A nanobody against a DUF3775 domain

The surface covered by this nanobody was a patch of helices and adjoining loops, rich in acidic side chains and dotted with exposed phenylalanines. It belonged to a DUF3775 domain-containing protein from Sphingomonadales. Nothing was measured at the bench: every structure and outcome here was computed.

Target sequence: MDRRSILASLLAFDRPLPELNDALDGLEWSDEPVETLRRTHIAAVVRRFAAATLTAGEVEAWASLVESREDLGFEPRHEEAIADALFDLGNPDLQGALHEIVDDLLEALEG

Starting nanobody: DVQLQASGGGSVQAGGSLRLSCVASQNVSDFVLMGWYRQVPGSQRERVALISKDRTLYAGSVEGRFTISRDNAKNSIYLQMNNLKPEDSAVYYCRALRSRNYWGQGTQVTVSS

Predicted complex (target, then binder):
Amino acid sequence: MDRRSILASLLAFDRPLPELNDALDGLEWSDEPVETLRRTHIAAVVRRFAAATLTAGEVEAWASLVESREDLGFEPRHEEAIADALFDLGNPDLQGALHEIVDDLLEALEG
Amino acid sequence: DVQLQASGGGSVQAGGSLRLSCVASQNVSDFVLMGWYRQVPGSQRERVALISKDRTLYAGSVEGRFTISRDNAKNSIYLQMNNLKPEDSAVYYCRALRSRNYWGQGTQVTVSS
């Protein structure tokens, strides 16, 4: 399994978390940023939560996985917005219930 | 190339205090944010505290007990940990973000009953 393909799948969140975790566990360590985490990746996950096709727990776990990677770049000039969004998604108790901040998240990511 | 050196871990009794330090090889003001994470074996790293130019954020489990701070002159961030509990025992990692994440080597914190 190719690292770039696994990271692209992670960013798209197009597989269940157990499958993504298994694939990530199979990778050798690397700090070369071969894929870029973008605002669109996060906005898509937020919209799937709002549409009830992802649970809050799935969003939190996803945010934790992408935030921890040393082999992901952050979209240039949007690193702070991405980091803030990931913090909110990974710690919804600190920011209130996730459904209460969906609109604010999307505005920060897309505005 | 960014290097982060975490230190200050150790063993302490419950209720005690420790102060962690993370020294960066570049100006800490050059990062979008820095922070502290912790990990116990078999678990993912969990967020403890983050600091940026304008704000600090804390995990609920440590709020009121832990304080993150930054010293630009020493290219360092710190984590003051007060009223430590056995559940705070973990390897603590420093994080810095610019175009990507940088992680330091961990420093062990052990809190005994």
């Amino acid at each position: 399994m190719d690292r770039r393909s696994i990271l692209a799948s992670l960013l798209a969140f197009d597989r269940p978390l157990p499958e993504l975790n298994d694939a990530l566990d199979g990778l050798e360590w690397s700090d070369e940023p071969v894929e870029t985490l973008r605002r669109t990746h996060i906005a898509a996950v937020v919209r799937r939560f709002a549409a009830a096709t992802l649970t809050a727990g799935e969003v939190e776990a996803w945010a934790s996985l992408v935030e921890s990677r040393e082999d992901l770049g952050f979209e240039p000039r949007h690193e702070e917005a991405i980091a803030d969004a990931l913090f909110d998604l990974g710690n919804p108790d600190l920011q209130g219930a996730l459904h209460e901040i969906v609109d604010d998240l999307l505005e920060a990511l897309e505005g | 190339d960014v290097q982060l050196q975490a230190s200050g871990g150790g063993s302490v009794q419950a209720g005690g205090s420790l102060r962690l330090s993370c020294v960066a090889s570049q100006n800490v003001s050059d990062f979008v944010l820095m922070g502290w994470y912790r990990q116990v074996p078999g678990s993912q790293r969990e967020r403890v505290a983050l600091i940026s130019k304008d704000r600090t954020l804390y995990a609920g489990s440590v709020e009121g007990r832990f304080t993150i701070s930054r010293d630009n002159a020493k290219n360092s961030i710190y984590l003051q940990m007060n009223n430590l509990k056995p559940e705070d025992s973990a390897v603590y990692y420093c994080r810095a973000l610019r175009s990507r994440n940088y992680w330091g080597q961990g420093t062990q914190v052990t809190v005994s009953s």

Residues were numbered sequentially along each chain, not by an antibody scheme. Each round mutated the template, meaning the best nanobody so far, and was compared with it.

The first round changed L to V at position 50, in CDR2. The variant was expected to bind about as well as the template, which was retained. Valine touched target F87 just as leucine had, so the shorter hydrophobic side chain seemed to cost little.

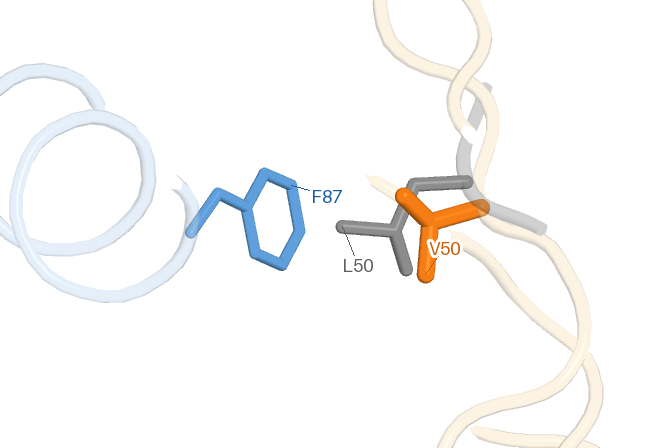
L50V beside target F87, with the old side chain in gray, the new one in orange and target residues in blue. Only one of the repeated predictions is pictured each time, with dashes for its possible hydrogen bonds; the text counts only contacts that most of the models share.

Round 2 combined V to D at position 32, L to R at position 57 and L to I at position 97. A much weaker binder was expected. In CDR1, V32 had rested against target E79 and E80, and the aspartate put a negative charge beside E79. R57 formed salt bridges with target D84 and D88, while I97 kept the contact with target F74. Repulsion at 32 was a plausible cause, though it was not isolated.

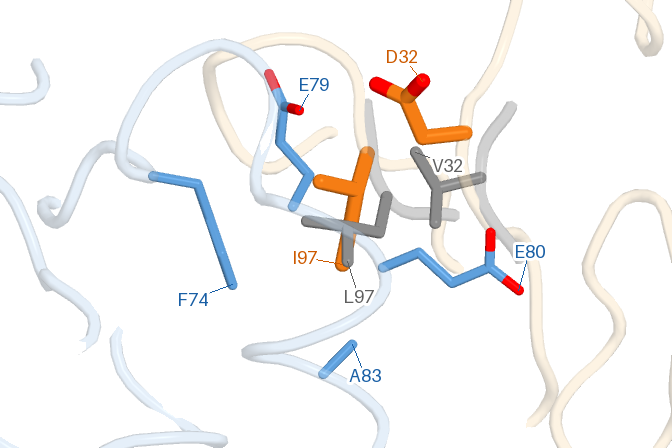
L97I and V32D with target F74, E79, E80 and A83.

Round 3 made S to R at position 52, R to N at position 95 and R to L at position 100. This variant was also expected to bind far more weakly. R52 paired with target E80 and D84, but N95 lost the salt bridge to target E67, and L100 lost the one to target D31. The binder shifted, and its Y37 stopped hydrogen bonding to E67. The new charge pairs apparently did not make up for the disruption.

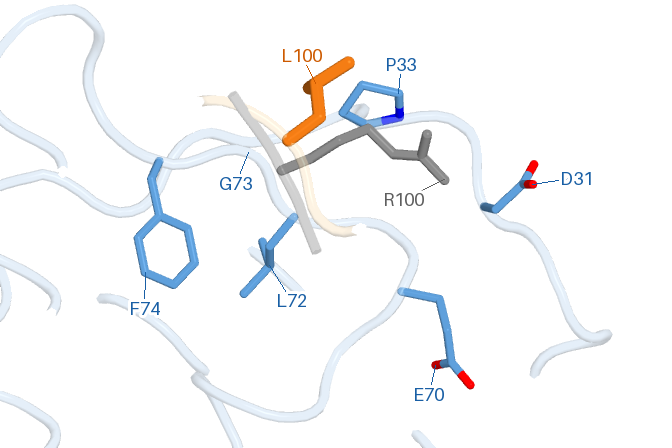
R100L with target D31, P33, E70, L72, G73 and F74.

In round 4, S to R at position 99 gave what was expected to be a much weaker binder. S99, in CDR3, had shared a backbone-to-backbone hydrogen bond with target F74. Arginine lost it and only grazed that loop, while the binder's R47 came away from target F87 and G90. The long side chain probably did not fit where the backbones met.

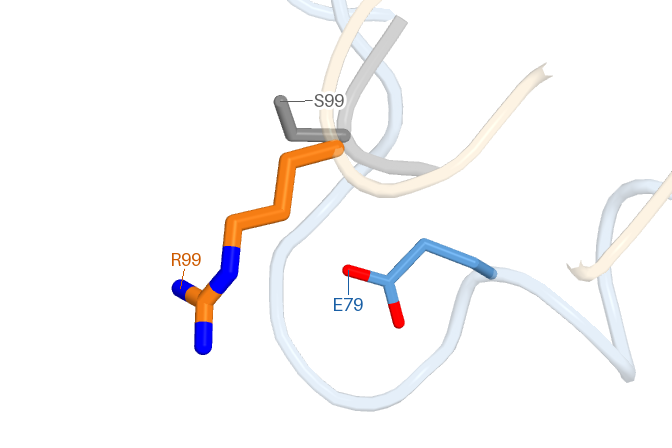
S99R with target E79.

Round 5 tried R to W at position 100. Predicted binding was essentially unchanged, and the template stayed. Tryptophan gave up the salt bridge to target D31 but kept a hydrogen bond to its backbone and, in a shifted pose, lay against target P33, D71, L72 and G73. Broader packing may have offset the lost charge.

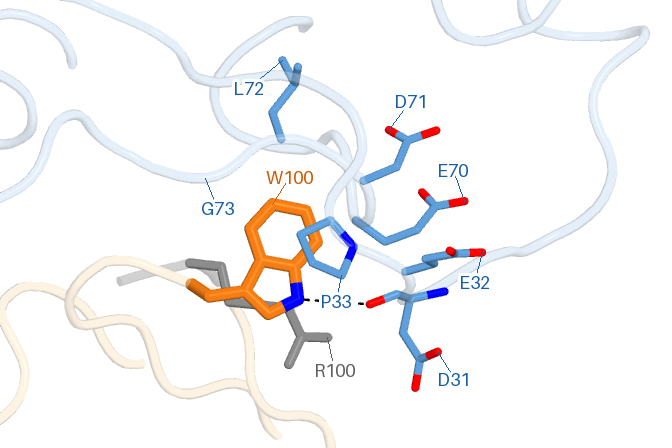
R100W with target D31, E32, P33, E70, D71, L72 and G73.

Round 6 brought S to G at position 52, R to Y at position 55 and S to T at position 99. The result was expected to be a far weaker binder. The nanobody adopted a different pose, in which none of the new residues held a lasting contact. Gone were the salt bridge from R55 to target D84 and the backbone bond to target F74, though no single mutation could be blamed.

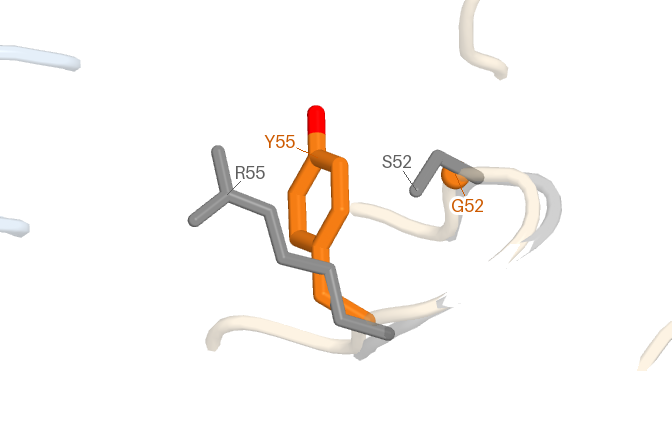
R55Y and S52G, with the old binder laid onto the new pose and no target residue near enough to draw.

Round 7 made L to S at position 50, R to L at position 95 and S to T at position 99. This variant was expected to be a stronger binder and became the template. S50 let go of target F87 and L95 of target E67, while T99 preserved the backbone bond to target F74. Elsewhere, the binder's R100 gained a salt bridge to target E70, and its W103 a hydrogen bond to the backbone of E67. CDR3 may have settled more favorably, but the credit belonged to the set.

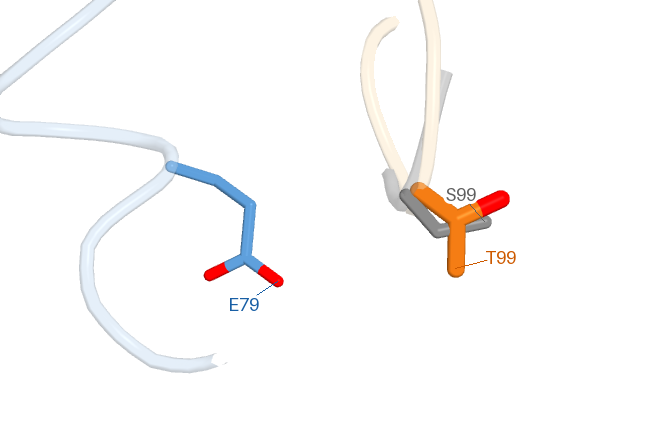
S99T with target E79.

Round 8 changed R to S at position 55, N to G at position 101 and Y to G at position 102. Binding was expected to be much weaker. No reliable placement emerged, so new contacts could not be read. In the template, R55 had paired with target D84, and N101 had bonded to the backbone of target E67 and touched F74. Adjacent glycines may also have loosened CDR3.

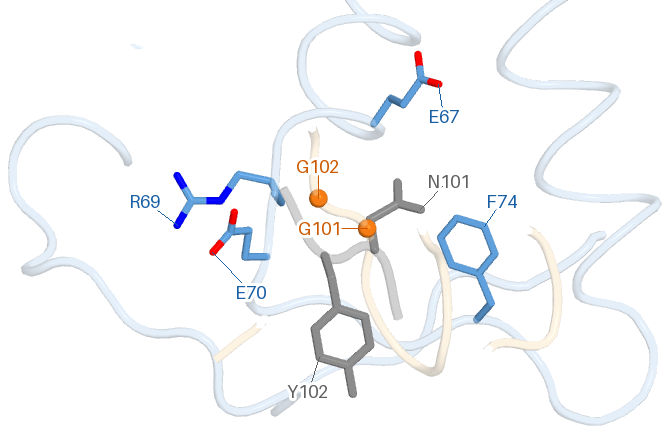
N101G and Y102G with target E67, R69, E70 and F74.

In round 9 the mutations were R to Y at position 55, T to L at position 99 and R to N at position 100. Again a far weaker binder was expected, and its position on the target was uncertain. The arginines that had paired with target D84, D31 and E70 were removed, and leucine may have crowded the backbone contact with target F74.

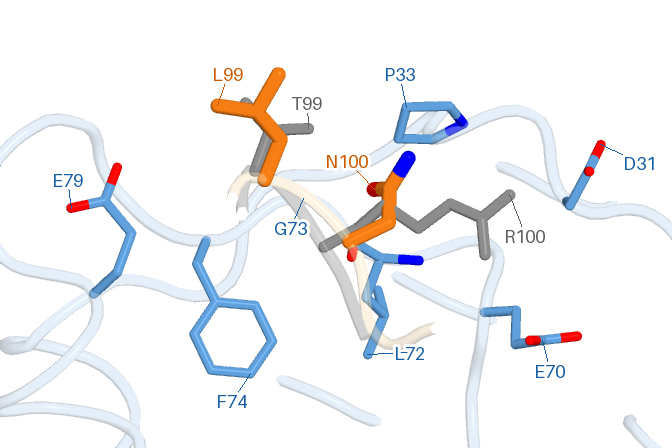
R100N and T99L, laid onto the template's pose, with target D31, P33, E70, L72, G73, F74 and E79.

Round 10 joined L to M at position 57, R to L at position 100 and N to Q at position 101. Expected binding fell steeply. M57 still touched target F87, but L100 exchanged salt bridges with target D31 and E70 for contact with P33. Q101 bonded to the backbone of target R69 and L72 instead of E67. The pose slid, and the binder's W103 lost its hydrogen bonds to the target, suggesting that CDR3 had been unseated.

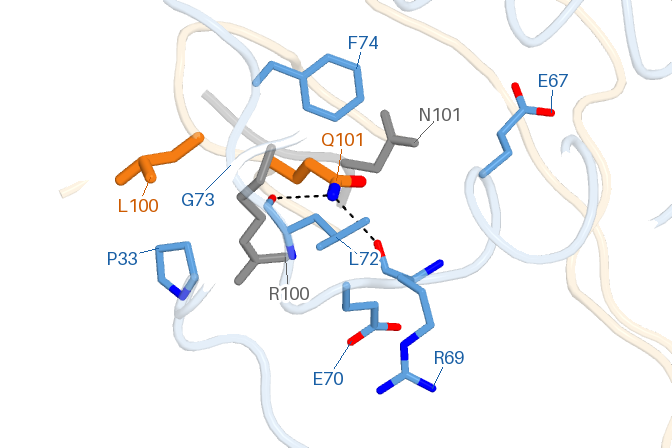
N101Q and R100L with target P33, E67, R69, E70, L72, G73 and F74.

Round 11 introduced S to F at position 52, R to E at position 55 and L to F at position 97. The variant was expected to be a much weaker binder and could not be placed with confidence. S52 had hydrogen bonded to target E80, R55 had paired with D84, and L97 had lain against F74 and E79. Extra bulk or a negative charge facing the acidic helix could each have been responsible.

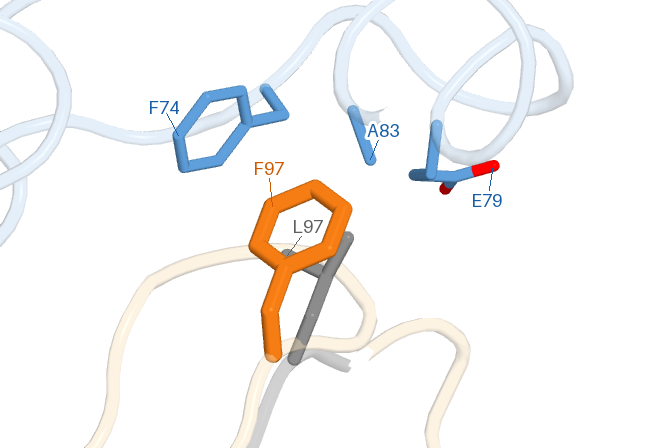
L97F with target F74, E79 and A83.

Round 12 made only L to R at position 57. A stronger binder was expected, and it became the template. Like leucine, arginine lay against target F87, but it added salt bridges to D84 and D88 and a hydrogen bond to the backbone of D84. Its long aliphatic stem and charged tip seemed well suited to a ring flanked by acids. In round 2, its companion mutations had probably masked this benefit.

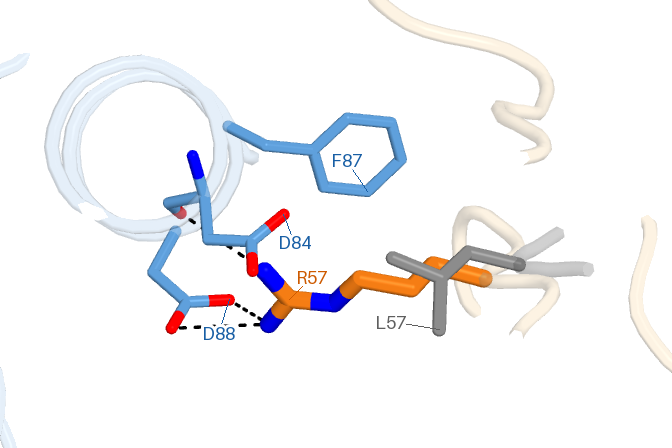
L57R with target D84, F87 and D88.

Round 13 paired R to H at position 55 with Y to S at position 102. This too was expected to bind more strongly, and it was carried forward. H55 replaced salt bridges to target E80 and D84 with a hydrogen bond to E80, against which the binder's S52 now also rested. Residue 102 only brushed target E70 before and after. The contacts did not clearly explain the gain, although R57 may have made another charge near D84 unnecessary.

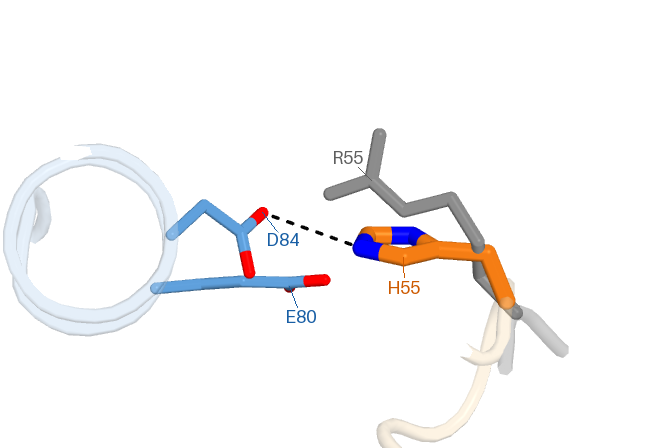
R55H with target E80 and D84.

Round 14 changed L to H at position 33, R to Q at position 57 and L to N at position 97. The expectation was a far weaker binder. In a different pose, H33 reached target F87, Q57 left target D84 and D88 for E60, N91, D93 and L94, and N97 left target F74. Losing both the charge pairing and the hydrophobic contact probably released the earlier pose.

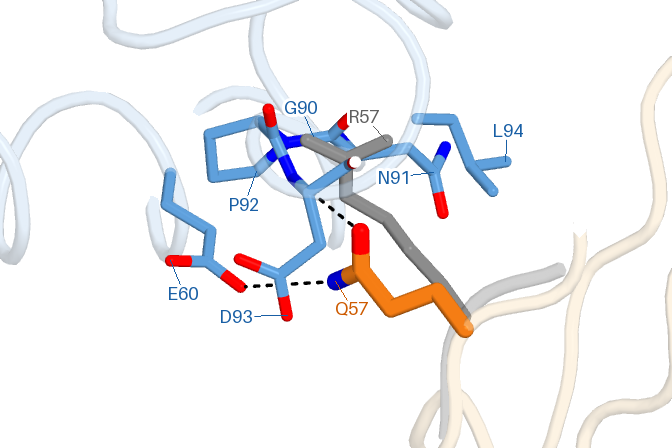
R57Q, with the old binder laid onto the new pose, and target E60, G90, N91, P92, D93 and L94.

Round 15 tested L to S at position 97. The variant was expected to be a weaker binder. Leucine had fitted against target F74 and E79, whereas serine only skimmed F74 and A83. It was probably too small and polar to cover the aromatic ring.

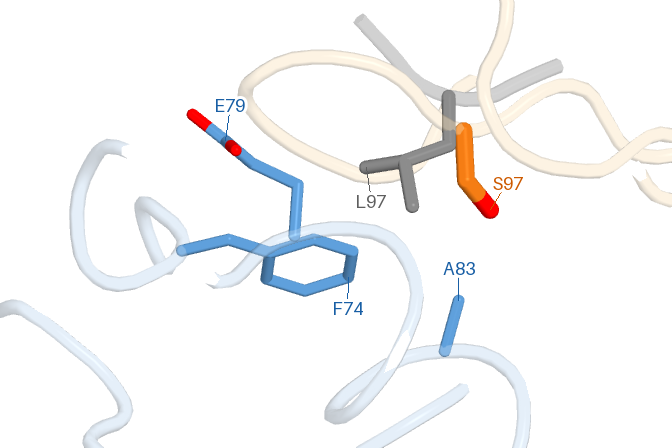
L97S with target F74, E79 and A83.

Round 16 tried L to H at position 97. Here a much weaker binder was expected. Histidine still touched target F74 and E79, but the binder's N101 lost contact with F74. Filling the space was apparently not enough, and a flat, polar ring may have suited it poorly.

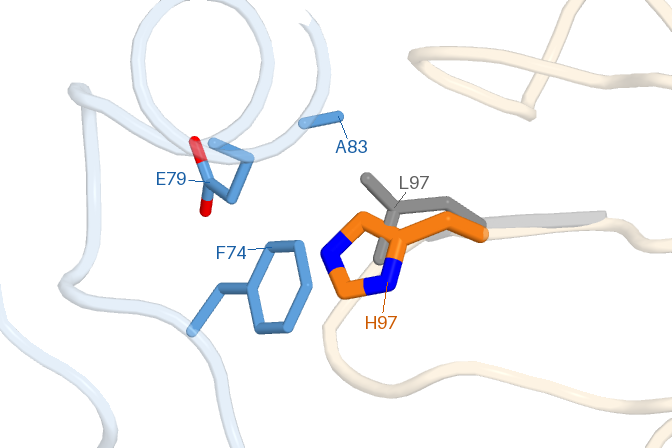
L97H with target F74, E79 and A83.

The best design was the template from round 13, carrying S50, H55, R57, L95, T99 and S102. It was expected to be a far stronger binder than the starting nanobody, and its interface was predicted with confidence.

Final nanobody: DVQLQASGGGSVQAGGSLRLSCVASQNVSDFVLMGWYRQVPGSQRERVASISKDHTRYAGSVEGRFTISRDNAKNSIYLQMNNLKPEDSAVYYCLALRTRNSWGQGTQVTVSS

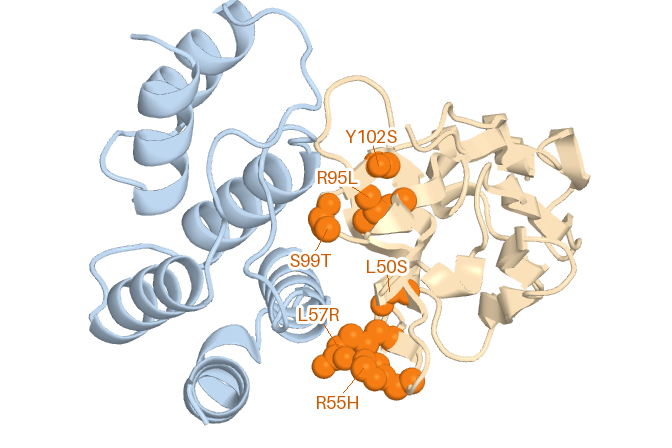
The whole final complex, with the target in pale blue, the binder in pale orange and side chains that differed from the start as orange spheres.

Overall, the predictions favored arginine at binder position 57, spanning target F87, D84 and D88; leucine at 97, against target F74; and a small serine or threonine at 99, where the backbones met. The framework residues Y37, R47 and W103, never mutated, held the region around target E67 together with N101. Position 100 accepted arginine or tryptophan, position 50 did not need a large side chain, and the best design had S52 and H55 hydrogen bonding to target E80. The predictions disfavored serine or histidine at 97 and arginine at 99. Less certainly, since these appeared only in combinations, they argued against acidic residues at 32 or 55, bulky ones at 52, and adjacent glycines in CDR3.